# Reshaping an antibody against intestinal fatty acid-binding protein

The target is intestinal fatty acid-binding protein: MAFDGAWKIDRNENYDKFMEKMGINVVKRKLAAHDNLKLIITQEGNKFTVKESSTFRNIEIVFELGVTFNYSLADGTELTGNWNLEGNKLVGKFQRVDNGKELNTVREIIGDEMVQTYVYEGVEAKRIFKKN

The starting antibody Fv, numbered sequentially along each chain, is: VH: QITLKESGPTLVKPTQTLTLTCTVSGFSVSDNGVHWIRQPPGKALEWLGVIFKKDFKFYNAAFMSRLTITKDNSKNQVVLTMNNMDPVDTATYYCARSIPQNLAQDYWGQGTLVTVSS VL: DIQMTQSPSSLSASVGDRVTITCKASQDIGKDLAWYQQKPGKAPKLLIYDASKRATGVPDRFSGSGYGTDFTFTISSLQPEDIATYFCQQVWDTPFTFGQGTKLEIK

Structure prediction before any mutation:
């Protein structure tokens, strides 16, 4: 499956400003900026398993395409929403539980990289992963 | 069970260097933040700094020139070093934990009173 | 540095009273505010984090609210064991400053 594999964070684009807009404090933003984030993604039909390893936590996230679920970001922000495949893009549409504002995200394979784009309140950021 | 305990000298002479050790149990210092906070007698708490990783330290700028926080992951200890002590530095010194998702200090040591006097 | 101003600096109340303490930040800190209880000779104990969330094991009579610069801590029905000094702390930016404290006494 296109997203399957072990992925390691390579670089971020505008991530500090995105996190600031999300209301994430300076210390958490600095921890996140230097985090050695790793994802292990496995897809079986409509079911995704994502093992996340970071400074903040080691967790396993399981979701099904189109099925709404609850997810906490590493900083503790609580989200509700779902993932869908739209062509070759994995599209996440979420809302913050605390204020109802939308957080939209897309995972896309470009060459040998997985690019995750985030949009919140008009601020766009990217996190770029390379395959291990 | 999560615990933190401060240890070190309780009496220090002016100009000397204070070294305090925070020994923790029930969590890893490699995965959590350890803060140092002090409280002069009858006064407000003063936050001194935090260490999350060897390279991730944050200091109160007012103390930065004489304050160092280090950790020893193998001993599950965090060490505060404060140079050039003065009588105004007399306080109860606490170490306290935070997890990366929540920077509030959820567990505190009992504190140790350090008196700076000749 | 972000200054945290508590009001009042002391108060007396009767058992069963509703007690309210406020904390004002010198700049917008979002929800990054904590409340602590400190009894004489003891370390502070975390009661509230993220402005409104109770820490594990904290009784329901303790609550917090606020966002930005103005924050409120409430004890809905004061108990004898609640005699303490209460502190707010911002954790938005270093140094993570505390308020000067509010001494709560039973009259």
């Amino acid at each position: 499956m296109a997203f399957d594999g072990a992925w390691k964070i390579d670089r971020n684009e505008n991530y500090d400003k995105f996190m600031e807009k999300m209301g994430i404090n300076v210390v958490k933003r600095k921890l996140a900026a230097h985090d050695n984030l790793k994802l292990i993604i496995t897809q079986e039909g409509n079911k995704f398993t994502v093992k996340e390893s970071s400074t903040f936590r080691n967790i396993e996230i399981v979701f099904e395409l189109g099925v709404t679920f609850n997810y906490s970001l590493a900083d503790g922000t609580e989200l509700t929403g779902n993932w869908n495949l739209e062509g070759n893009k994995l599209v996440g549409k979420f809302q913050r539980v605390d204020n109802g504002k939308e957080l939209n995200t897309v995972r896309e394979i470009i060459g040998d990289e997985m690019v995750q784009t985030y949009v919140y309140e008009g601020v766009e950021a990217k996190r770029i992963f390379k395959k291990n | 069970q999560i615990t933190l305990k401060e240890s070190g000298p309780t009496l220090v002479k002016p100009t000397q260097t204070l070294t305090l050790t925070c020994t923790v149990s029930g969590f890893s210092v490699s995965d959590n933040g350890v803060h140092w906070i002090r409280q002069p007698p009858g006064k407000a708490l003063e936050w001194l700094g935090v260490i999350f990783k060897k390279d991730f330290k944050f200091y109160n700028a007012a103390f930065m020139s004489r304050l160092t926080i280090t950790k020893d992951n193998s001993k599950n200890q965090v060490v505060l070093t404060m140079n050039n002590m003065d009588p105004v530095d007399t306080a109860t010194y606490y170490c306290a934990r935070s997890i990366p998702q929540n920077l509030a200090q959820d567990y505190w040591g009992q504190g140790t009173l350090v008196t700076v006097s000749s | 540095d972000i200054q945290m101003t508590q009001s009042p600096s002391s108060l007396s109340a009767s058992v069963g009273d509703r007690v309210t303490i406020t904390c004002k930040a010198s700049q917008d800190i979002g929800k990054d505010l904590a409340w602590y209880q400190q009894k004489p000779g003891k370390a502070p104990k975390l009661l509230i984090y993220d402005a409104s969330k109770r820490a594990t094991g904290v009784p329901d009579r303790f609550s917090g609210s606020g966002y930005g610069t103005d924050f409120t801590f409430t004890i809905s029905s004061l108990q004898p064991e609640d005699i303490a000094t209460y502190f707010c702390q911002q954790v938005w930016d270093t140094p993570f400053t505390f308020g000067q404290g509010t001494k709560l006494e039973i009259k």

All structures and binding effects described here are computed predictions, not laboratory measurements.

## The loops facing the target's helical region

The first variant pairs heavy-chain F56N with L103S, and predicted affinity falls sharply. In the starting design, heavy-chain F56 rests against target L31 and H34, and L103 against target V27 and K28. The variant cannot be placed reliably, plausibly because small polar side chains cover these surfaces poorly. The start remains the incumbent, the best design so far.

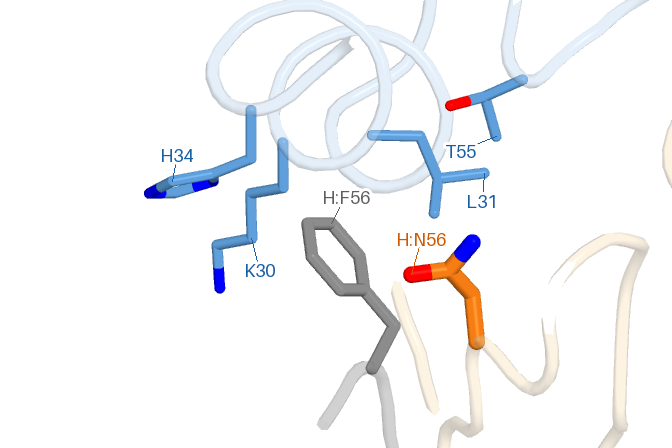
Heavy-chain F56N near target K30, L31 and H34, with the old side chain gray, the new one orange and target residues blue. The close-ups each come from a single predicted structure, whose polar contacts are dashed; some don't hold up in repeat predictions, and the text doesn't count them.

Heavy-chain F56R with light-chain D32G and V91I is disfavored by the calculation. Both original light-chain residues hydrogen-bond to target N25, V91 through its backbone. The new binding geometry is uncertain, but glycine lacks aspartate's acceptor group, and arginine may suit hydrophobic target L31 poorly.

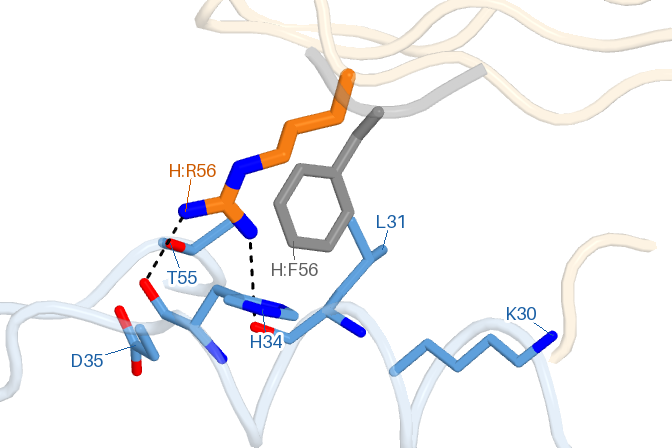
Heavy-chain F56R beside target L31, H34 and D35.

With heavy-chain Q101S and light-chain D32G, predicted affinity falls. Serine keeps the backbone hydrogen bond to target K28, but glycine loses the bond to N25. Light-chain W92 also loses contact with target I24 and N25 and its backbone bond to V26, suggesting that this whole edge loosens.

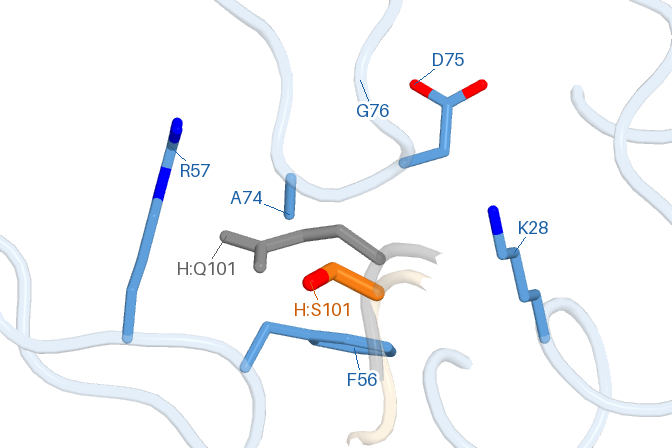
Heavy-chain Q101S among target K28, F56, R57 and A74.

Heavy-chain F52N, F56Y and Q101N together are strongly disfavored by the calculation. The incumbent's two phenylalanines cover target V27, L31 and H34, while its Q101 backbone bonds to target K28. No dependable arrangement emerges for the variant, so lost hydrophobic cover is only a possible cause.

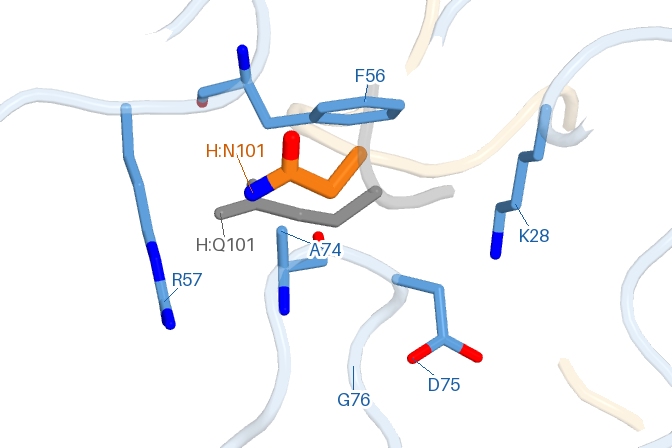
Heavy-chain Q101N, overlaid on the incumbent's pose, near target K28, F56 and A74.

Next come heavy-chain F52V, F58I and N102L, and predicted affinity drops. Valine keeps target L31 but loses V27, isoleucine only grazes the V27 and K30 that its predecessor covered, and position 102 stays marginal. Heavy-chain F56 also loses target L31, and light-chain D32 its bond to target N25. Hydrophobicity alone appears insufficient without the matching shape.

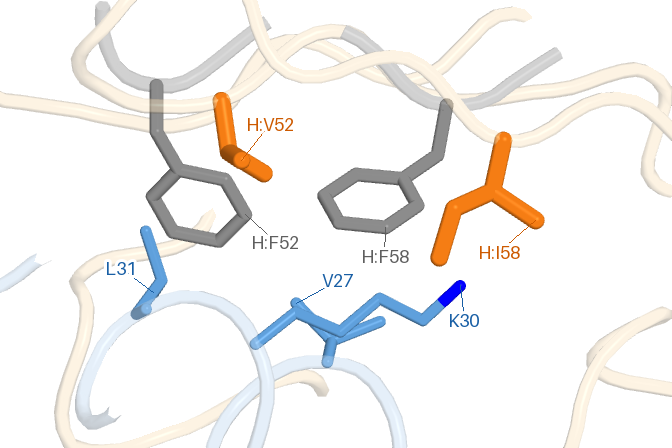
Heavy-chain F58I and F52V facing target V27, K30 and L31.

## Heavy-chain CDR-H2 and CDR-H3

Heavy-chain F58L with P100A raises predicted affinity and becomes the incumbent. Leucine retains target V27 while giving up K30, and alanine meets target F56 as proline did. Light-chain D32 gains close contact with target N25. The smaller residues may let the loops settle better, though neither replacement is tested alone.

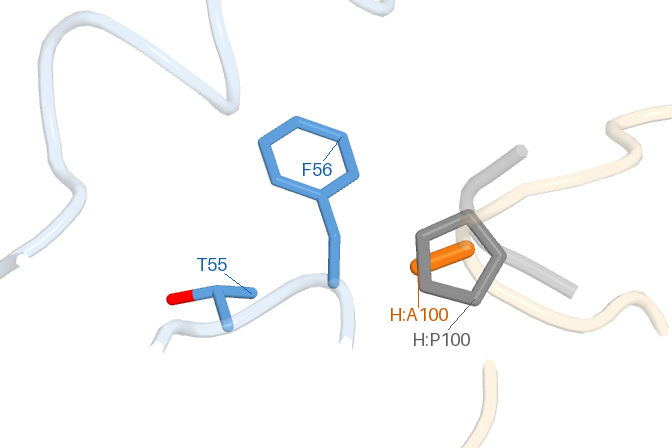
Heavy-chain P100A beside target T55 and F56.

The calculation disfavors heavy-chain F56I combined with Q101I. Isoleucine 56 holds target L31 but loses K30 and H34, which the broader ring reached. Isoleucine 101 keeps the backbone bond to target K28 and meets A74, but its nonpolar side chain cannot reproduce glutamine's hydrogen bond to the target F56 backbone.

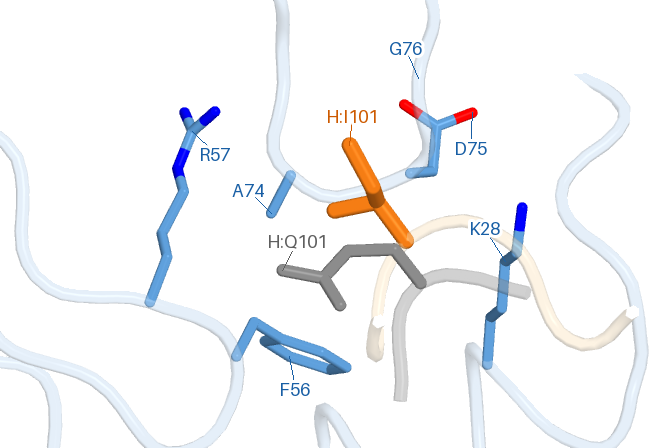
Heavy-chain Q101I with target K28, F56 and A74.

Predicted affinity falls steeply with heavy-chain F52M and F56M. The original rings together span target V27, K30, L31 and H34, whereas the variant has no trustworthy placement. Flexible methionines may be poor substitutes for flat, rigid surfaces.

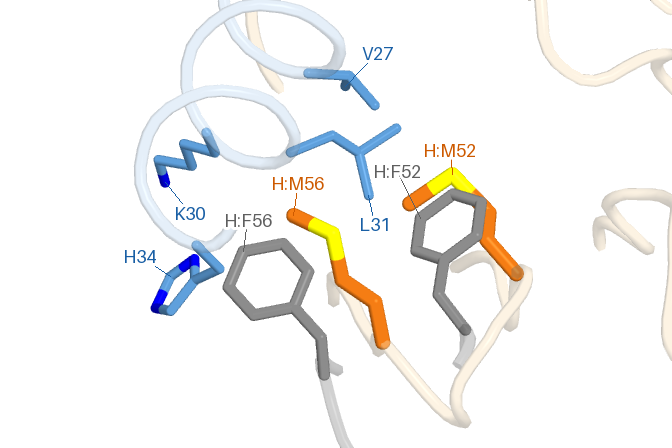
Heavy-chain F56M and F52M near target V27, K30, L31 and H34.

Combining heavy-chain F52M with L103W brings a large fall in predicted affinity. Both original residues touch target V27. Bulky tryptophan could crowd that shared spot, but the modelled complex is too uncertain to show it.

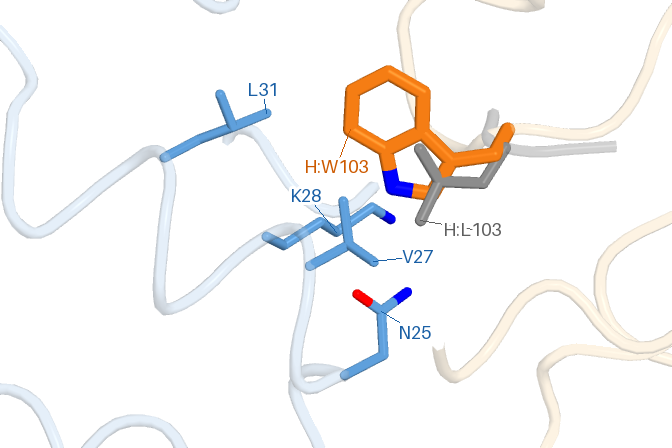
Heavy-chain L103W near target N25, V27, K28 and L31.

A variant carrying heavy-chain K54Y, F56I and Q101I is disfavored by the calculation. Position 54 trades a glancing contact with target N36 for one with T55. Isoleucine 56 keeps target L31 and H34 but loses K30, and isoleucine 101 again exchanges a hydrogen bond for contact with target A74.

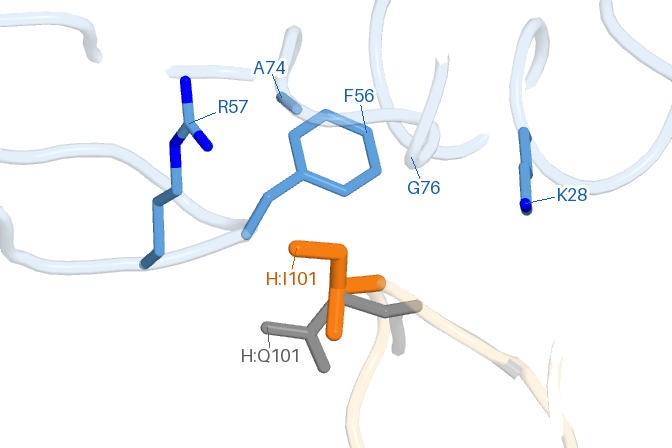
Heavy-chain Q101I beside target F56, R57 and A74.

## Around target N25, T55 and F56

Light-chain D32R and D93N lower predicted affinity greatly. In the incumbent, these aspartates respectively hydrogen-bond to target N25 and lie against V26. The variant's contacts cannot be assigned, although a long, positive arginine might be unwelcome near target K28.

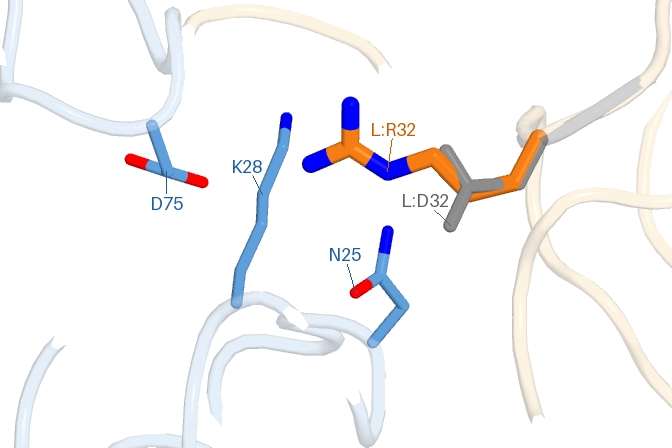
Light-chain D32R, overlaid on the incumbent's pose, near target N25, K28 and D75.

Heavy-chain K54Y and N102Y are favored by the calculation, and both carry forward. Where lysine only brushed target N36, tyrosine 54 lies against N36 and T55, plausibly widening the interface. Tyrosine 102 just skims target K28, and heavy-chain Q101 gains a hydrogen bond to the target A74 backbone. K54Y earlier made little contact in a disfavored variant, so its companions seem to matter.

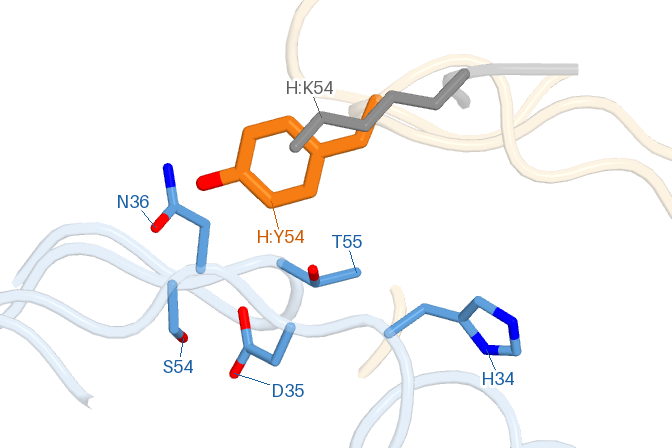
Heavy-chain K54Y beside target N36, S54 and T55.

On this new incumbent, heavy-chain F56I and Q101I reduce predicted affinity. Isoleucine 56 trades target K30 and H34 for T55, while isoleucine 101 loses the bond to target A74 and touches G76. Heavy-chain F52 and L58 both lose target V27. A new salt bridge from light-chain D93 to target K30 apparently does not compensate.

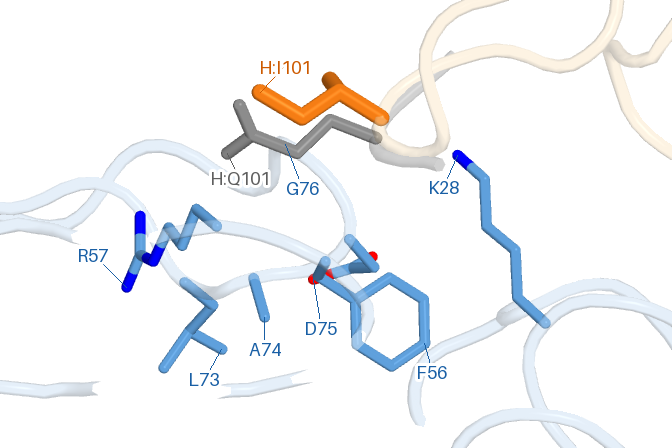
Heavy-chain Q101I among target K28, A74 and G76.

Predicted affinity rises with heavy-chain G33A, I99T and Q101I, making this variant the incumbent. Positions 33 and 99 have no stable target contact before or after. Isoleucine 101 gives up the bond to target A74, keeps its backbone bond to K28 and settles against target F56 and R57. Heavy-chain K53 gains a hydrogen bond to target N58, and light-chain K31 no longer sits near the similarly charged target K28.

No single replacement can take the credit. Still, every disfavored Q101I variant also carried heavy-chain F56I, which suggests that losing the ring was the liability.

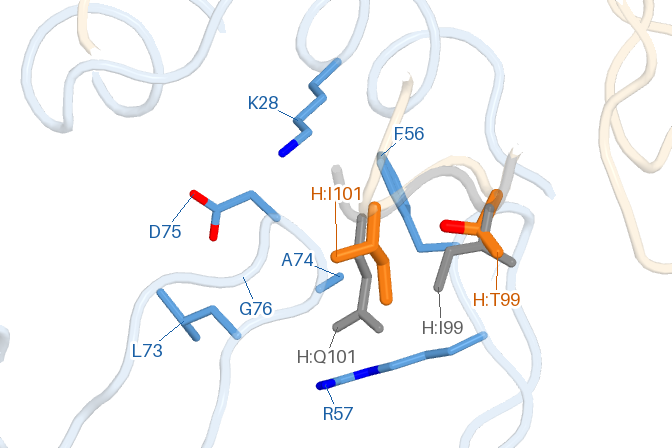
Heavy-chain Q101I and I99T near target K28, F56 and R57.

The calculation strongly disfavors heavy-chain F56L with A100L. Leucine 56 still meets target L31 and H34, and leucine 100 target T55 and F56, so their own contacts do not explain the result. Elsewhere, heavy-chain K53, I101 and L103 lose target N58, R57 and K28 respectively, perhaps because the loops shift.

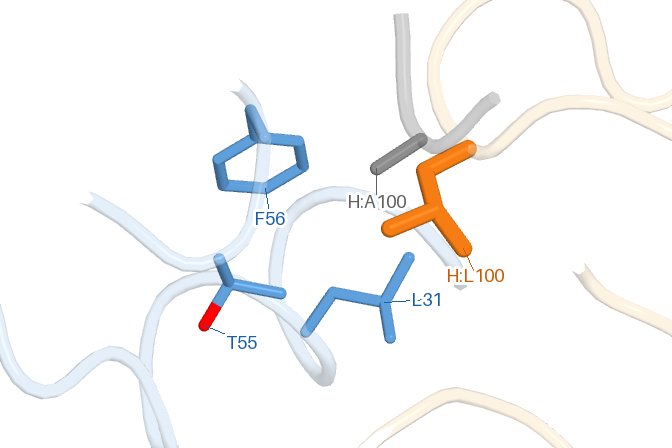
Heavy-chain A100L beside target L31, T55 and F56.

With heavy-chain D31Y and light-chain D32H, predicted affinity falls sharply. Tyrosine, like the aspartate before it, hardly reaches target N58. Histidine stays against target N25 but hydrogen-bonds to the G23 backbone instead. Losing the N25 bond, or two negative charges, may contribute.

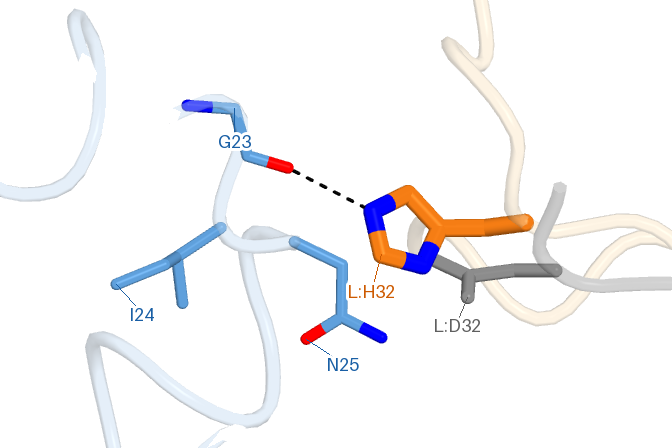
Light-chain D32H near target G23, I24 and N25.

## The whole interface

The best design carries heavy-chain G33A, K54Y, F58L, I99T, P100A, Q101I and N102Y, with the light chain unchanged. Its predicted affinity is far above the start's, and its interface is modelled with confidence.

Its sequence is: VH: QITLKESGPTLVKPTQTLTLTCTVSGFSVSDNAVHWIRQPPGKALEWLGVIFKYDFKLYNAAFMSRLTITKDNSKNQVVLTMNNMDPVDTATYYCARSTAIYLAQDYWGQGTLVTVSS VL: DIQMTQSPSSLSASVGDRVTITCKASQDIGKDLAWYQQKPGKAPKLLIYDASKRATGVPDRFSGSGYGTDFTFTISSLQPEDIATYFCQQVWDTPFTFGQGTKLEIK

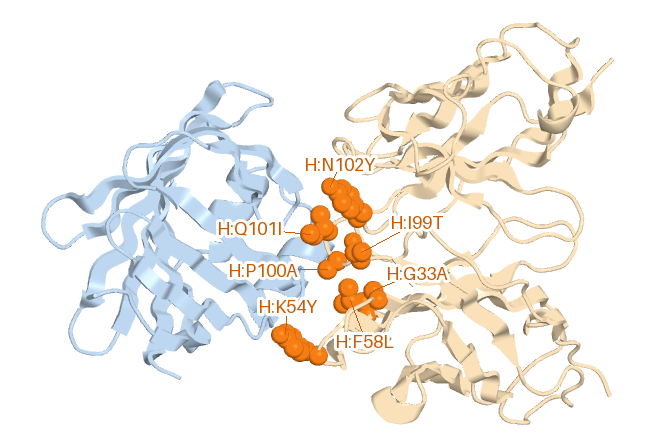
The final complex, with the target pale blue, the binder pale orange and side chains that differ from the start as orange spheres.

The predictions favor hydrophobic cover over the target's helical region: phenylalanines at heavy-chain 52 and 56 for target L31 and H34, and heavy-chain L58 and L103 with light-chain F96 around target V27. Alongside, they favor keeping light-chain D32 as a hydrogen-bond partner for target N25, supported by the light-chain V91 backbone and by W92 lying along target G23 to V26.

Toward target N36 and S54 to N58, the favored heavy-chain combination is a hydrogen-bonding K53, an aromatic Y54, a small A100 and a nonpolar I101 whose backbone still bonds to target K28.

The calculation disfavors every variant that replaces heavy-chain F52, F56 or L103, or light-chain D32, as well as the one placing leucine at heavy-chain 100. Because those replacements always come with others, they are patterns to avoid rather than individually established costs.